# Fitting a minibinder to an arginine-rich strand of a DUF5615 protein

An arginine stands at the middle of this binding site, on an exposed strand with another arginine two positions away on either side. The target is a DUF5615 domain-containing protein from Methylomirabilis, possibly just one domain of it, and the binder is a 64-residue miniprotein. Every structure and every effect on binding described here comes from a computer prediction, not from measurement.

Target sequence: MRPSTLRFLTDENVSPRLVAFLRGQGHDVQDVKEEGWHGKDDTFLLRRAWATRRVVISHDRDFGKLAIVKQEPCHGVMYLRLRDQRAANAIAVMRQFLKRRIATQPGSLVVIQESRARIRPVPHGGVK

Starting binder: MKTFEEAFEEARKRFDKLGEGYDMDIFFKEEDGKKYLKIYKARVDDMEPFLDNENYDLEFEVKQ

The central arginine is the target's R118, flanked by R116 and R120. The binder lays its first strand alongside them, with M24, I26 and F28 making backbone hydrogen bonds to the target's I119, A117 and S115. Binder D23 and D25 form salt bridges with R118 and R116. The binder's first helix rests on target residues 100 to 102, while a binder loop reaches toward the target's R81.

Each step modifies the current lead, meaning the best design so far, and is compared with it.

## Step 1: F27A and M47P

Together, F27A and M47P are predicted to be harmless, with no real gain or loss. In the lead, the binder's strand residue F27 packs against target R116, and loop residue M47 only grazes target R61, Y79, V111 and R118. Alanine removes the ring and proline restricts the loop. The variant cannot be placed reliably, so its contacts offer no explanation. Neither replacement is kept.

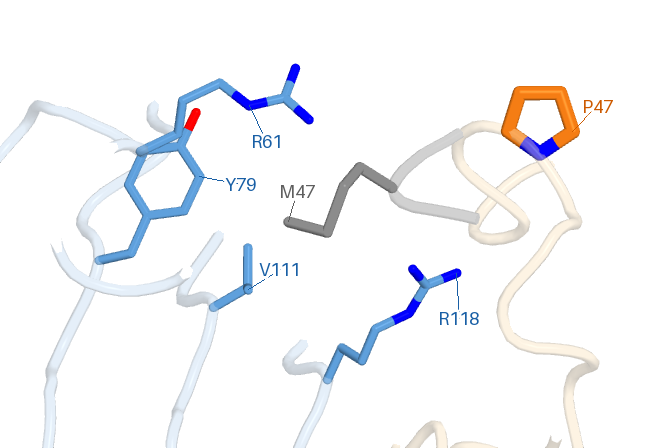
M47P overlaid on the earlier pose near target R61, Y79, V111 and R118, with the old side chain in gray, the new one in orange and target residues in blue. Only one of the repeated predictions is pictured each time, with dashes for its possible hydrogen bonds; the text goes by what most predictions agree on, which may be fewer bonds.

## Step 2: F4W and E48D

The pairing of F4W with E48D is predicted to make little difference. On the binder's helix, tryptophan lies against target R100 just as phenylalanine does. In the loop, E48 has a salt bridge to target R81, whereas the shorter D48 only brushes R118. The larger ring finds no new partner, although opposing effects of the two replacements could be cancelling. The starting design remains the lead.

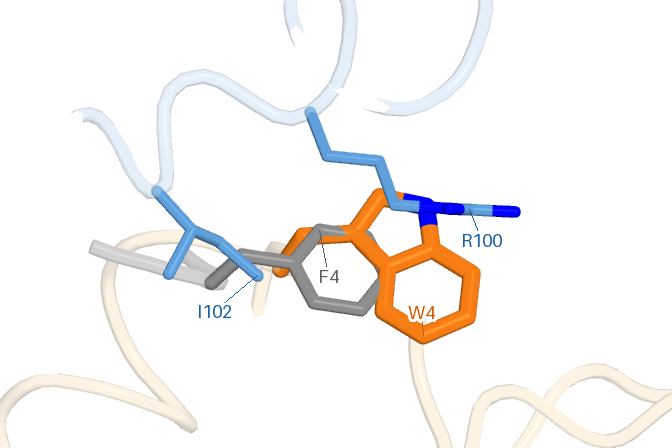
F4W beside target R100 and I102.

## Step 3: F4Y and M47I

F4Y combined with M47I is predicted to be helpful. Binder Y4 keeps the contact with target R100 and also reaches I102. I47 trades methionine's glancing contacts for an equally light one with target I68.

Elsewhere, binder I26 shifts its packing from target I119 to A117, Q64 meets target K99, and F50 leaves target Q113 and R116. Broader packing by tyrosine is a plausible source of the gain, but the replacements are not tested separately. Both enter the current lead.

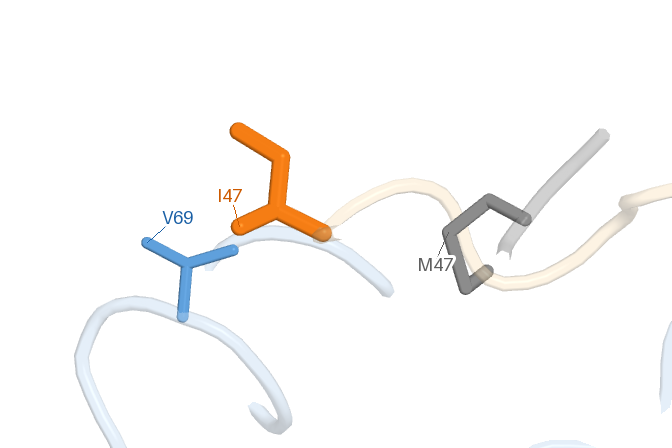
M47I near target V69, with the old binder overlaid on the new pose.

## Step 4: F28D

Introducing F28D is predicted to be harmful. The binder's F28 nestles among target F97, R100, I102, S115, R116 and A117, and its backbone pairs with S115. With aspartate there, no dependable binding arrangement emerges. Despite the nearby arginines, this recess probably suits a broad nonpolar ring better than a small charged group that is costly to strip of water. F28 stays.

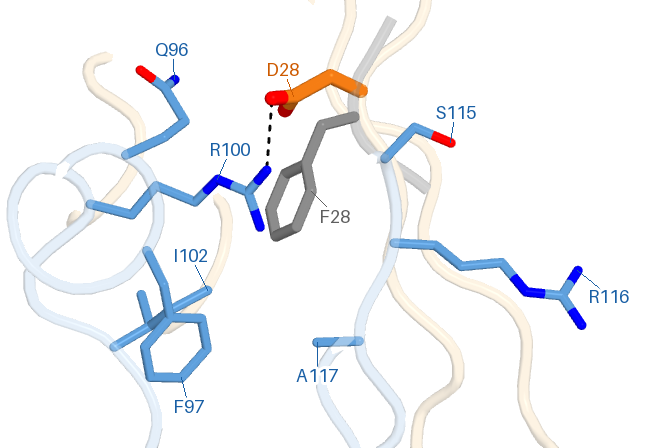
F28D among target Q96, F97, R100, I102, S115, R116 and A117.

## Step 5: E5D

The prediction for E5D is that it is very harmful. From the binder's helix, E5 both packs against target R101 and forms a salt bridge with it. The variant's position on the target is uncertain. Aspartate retains the charge but is one methylene shorter and less favorable in helices, so lost reach or a weakened helix could be responsible. The lead keeps E5.

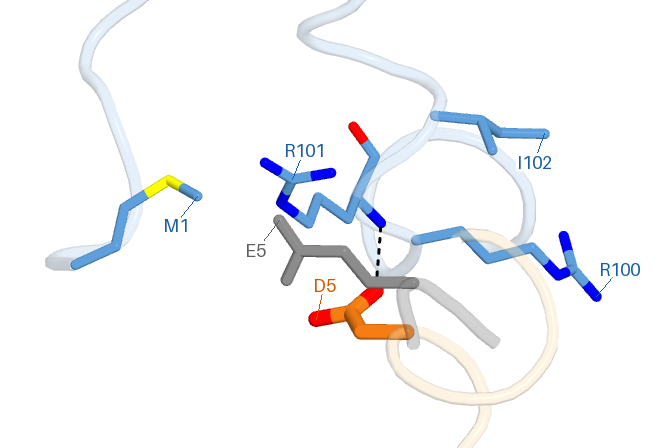
E5D with target M1, R100, R101 and I102.

## Step 6: E54A

E54A is predicted to be harmless, but no better than the lead. Neither glutamate nor alanine at this binder loop position makes a lasting contact with the target, which fits the neutral result. Binder I26 regains its packing on target I119 without evident benefit. The replacement is not carried forward.

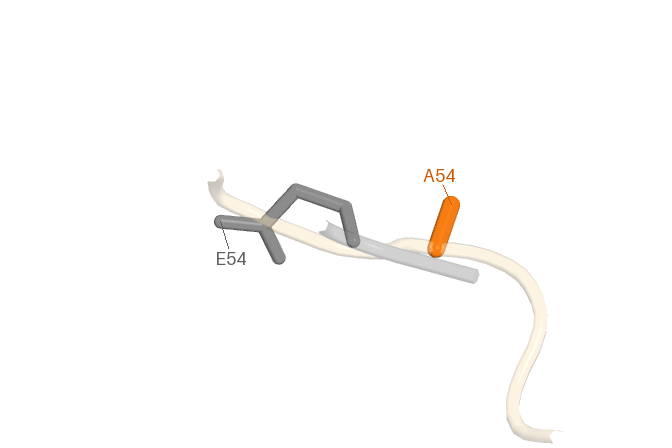
E54A, with the old binder overlaid on the new pose and no target residue near enough to draw.

## Step 7: I26D and E54K

Made together, I26D and E54K are predicted to be severely harmful. The binder's I26 packs against target I102 and A117 and shares a backbone hydrogen bond with A117, while E54 has no steady partner. The model cannot settle on a placement for the variant.

Aspartate is the likelier culprit, since it puts a charge on a nonpolar surface and is a poor strand former. However, lysine adds positive charge against an arginine-rich target, and the tolerance of alanine at position 54 does not clear it. Both are discarded.

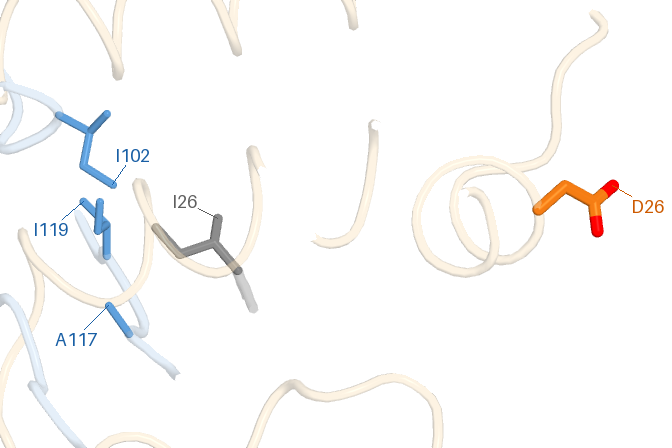
I26D overlaid on the earlier pose, with target I102, A117 and I119.

## Step 8: F28E and D52E

A harmful effect is predicted for F28E with D52E. The lead has binder F28 in its recess by target F97 and I102, and loop residue D52 in a salt bridge with target R116. The variant yields no trustworthy complex. Glutamate, though longer than aspartate, presumably also fails to replace the ring's packing, and lengthening residue 52 may disturb its salt bridge. The lead is unchanged.

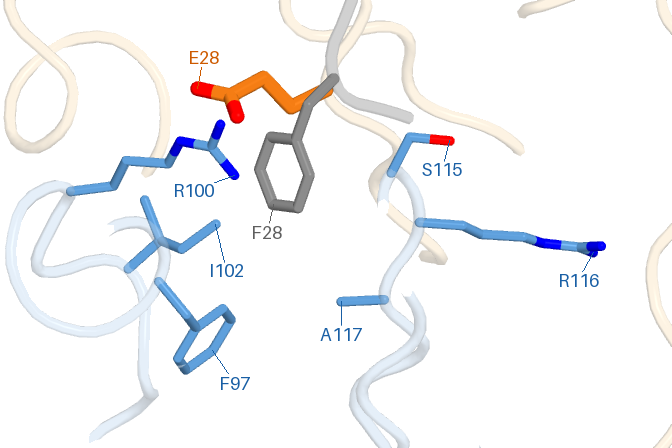
F28E overlaid on the earlier pose, among target F97, R100, I102, S115, R116 and A117.

## Step 9: F28T and D46Q

F28T and D46Q are jointly predicted to be very harmful. Binder F28 again gives up its ring, and loop residue D46, which only skims target R120, loses its charge. How the variant would sit is unresolved. Threonine is uncharged and suits strands, so lost nonpolar bulk is a possible common thread among the replacements at position 28, although D46Q may share the blame here. Neither is adopted.

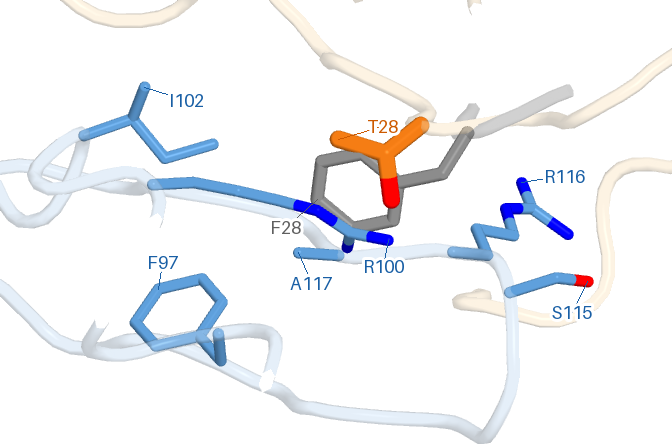
F28T overlaid on the earlier pose, among target F97, R100, I102, S115, R116 and A117.

## Step 10: F8E

On its own, F8E is predicted to be harmful. F8 extends from the binder's helix onto target I102 and I119, and the glutamate variant has no well-defined placement. These isoleucines offer a carboxylate neither a countercharge nor a side-chain hydrogen bond, which probably explains the loss. F8 is retained.

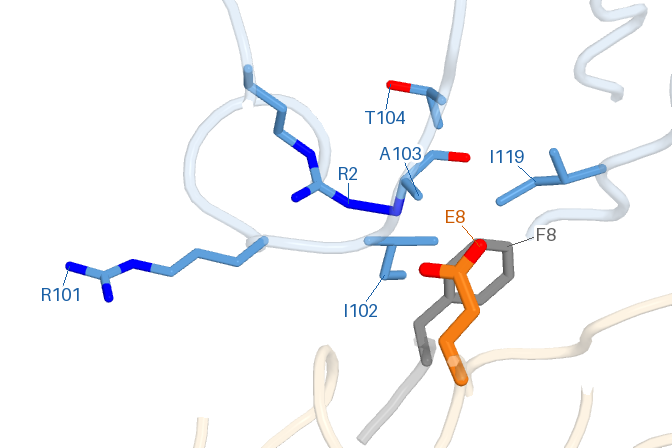
F8E near target R2, R101, I102, A103, T104 and I119.

## Step 11: R43E and E48D

R43E alongside E48D is predicted to be very helpful. In the current lead, neither of these binder loop residues holds a steady target contact. Afterward, E43 makes a hydrogen bond involving the backbone with target R118, and D48 forms a salt bridge with target R81.

Reversing the charge at position 43 plausibly eases repulsion from the target's arginines and lets the loop settle. E48D brought no net gain in step 2, so its value may depend on its surroundings, and neither replacement can take sole credit. Both join the lead.

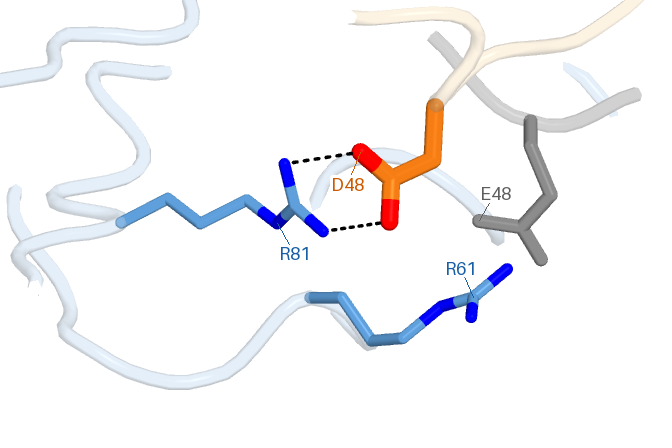
E48D with target R61 and R81, the old binder overlaid on the new pose.

## Step 12: E5D and I47T

The combination of E5D and I47T is predicted to be strongly harmful. Binder E5 packs on target R101 in this lead, while I47 has no consistent partner. The variant cannot be positioned with confidence. E5D alone was similarly damaging in step 5 and could account for the result, leaving threonine's effect unknown. Both are dropped.

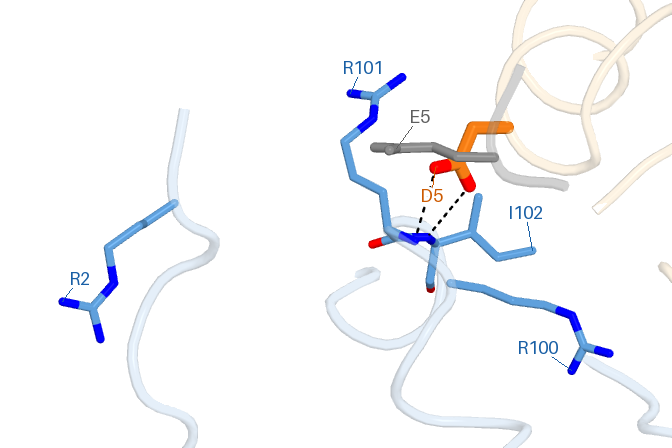
E5D with target R2, R100, R101 and I102.

## Step 13: F27Q

For F27Q, the predicted effect is helpful. Glutamine on the binder's strand packs against target R116, as phenylalanine does, so the contacts do not explain the gain. A flexible, polar side chain may be more comfortable beside a charged arginine. The neutral result with alanine in step 1 also suggests that the ring is dispensable. Q27 becomes part of the current lead.

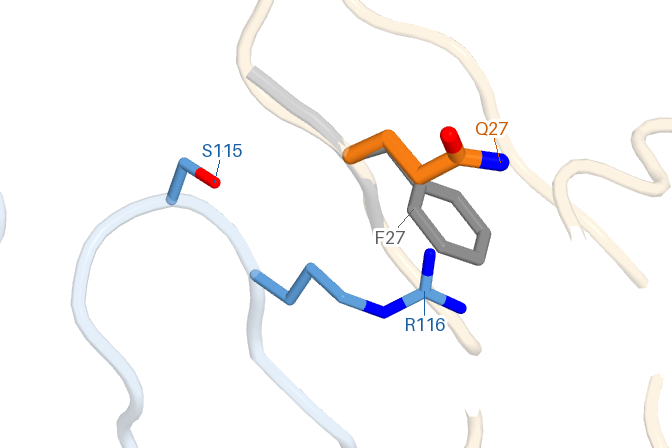
F27Q beside target S115 and R116.

## Step 14: L37I

L37I is predicted to be harmless, without improving on the lead. L37, on the binder's second strand, packs against target I102. Isoleucine, which branches closer to the backbone, makes only marginal contact, and binder F28 loses touch with target F97. These small packing losses appear to be tolerated. The lead keeps leucine.

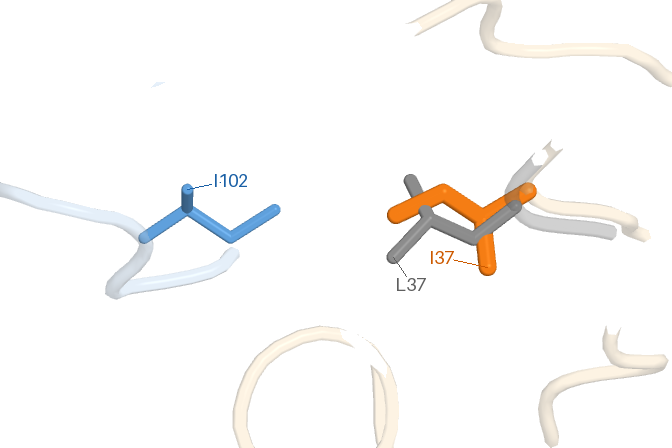
L37I next to target I102.

## Step 15: F8Y

Changing the helix by F8Y is predicted to be harmful. Binder Y8 preserves phenylalanine's packing on target I102 and I119 and adds A103, so lost contacts are not the explanation. The hydroxyl may be poorly accommodated on this nonpolar patch, consistent with the result for glutamate in step 10. F8 stays.

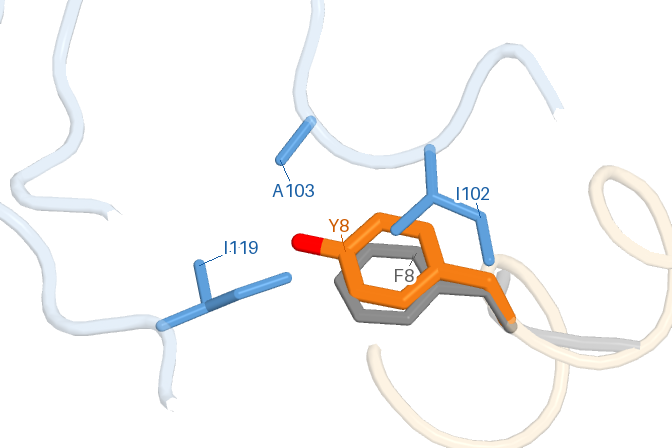
F8Y against target I102, A103 and I119.

## Step 16: R12K and P49A

Taken together, R12K and P49A are predicted to be very harmful. Binder helix position 12 has no steady target contact with either side chain. Loop residue P49 packs on target R118, but alanine does not, and the whole binder shifts.

Binder F8 leaves target I119, D23 loses its packing and salt bridge with R118, and K35 comes near the like-charged target R100. New contacts from binder E43 to target R120 and from I47 to target G64 evidently do not compensate. Proline may brace the loop, though R12K could also contribute. Neither is kept.

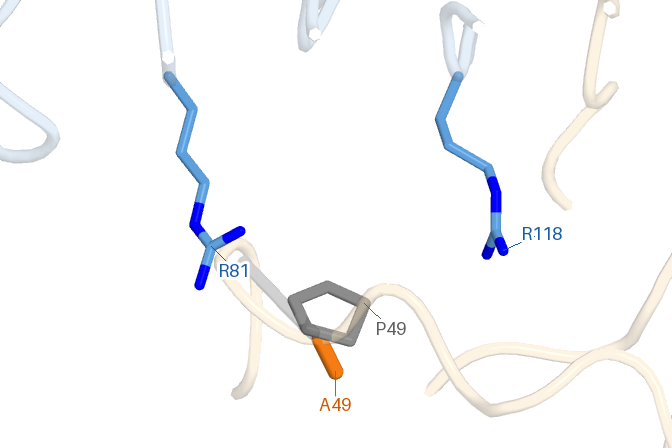
P49A near target R81 and R118.

## The resulting design

The best design is the lead from step 13, carrying F4Y, F27Q, R43E, M47I and E48D. It is predicted to bind far better than the start, and its interface is modelled with confidence.

Final binder: MKTYEEAFEEARKRFDKLGEGYDMDIQFKEEDGKKYLKIYKAEVDDIDPFLDNENYDLEFEVKQ

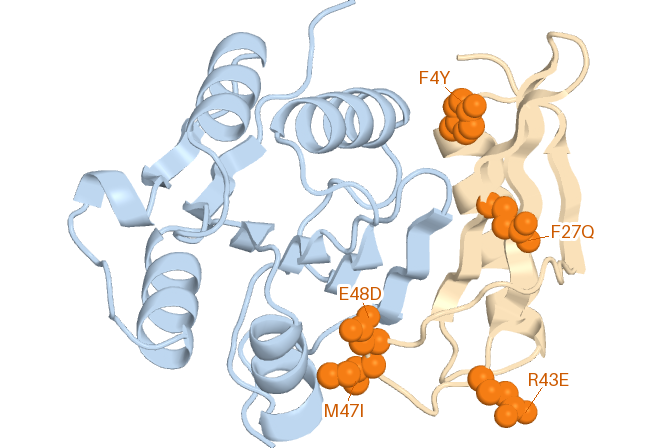
The final complex, with the target in pale blue, the binder in pale orange and side chains that differ from the start as orange spheres.

## What this target wants from a binder

The predictions favor a binder strand that pairs with the target's S115, A117 and I119, supported by nonpolar side chains around target I102. Binder F8 and F28 appear to need their phenylalanine rings, and I26 is best left hydrophobic. Tyrosine suits position 4 against target R100 and I102, while glutamine is preferred to phenylalanine at position 27 beside target R116.

Around this core, the predictions favor acidic residues with the right reach. Binder E5 meets target R101, D23 and D25 engage the row of R116, R118 and R120, and D48 bridges target R61 and R81 while hydrogen bonding to Y79. The favored binder loop also has glutamate at position 43 and proline at 49, although both are judged only through paired replacements.

The changes to avoid are charged or small polar residues in the nonpolar core, a hydroxyl on the ring at binder position 8, and a shorter acid at position 5. Even on this arginine-rich target, negative charge is predicted to be a poor substitute for hydrophobic packing.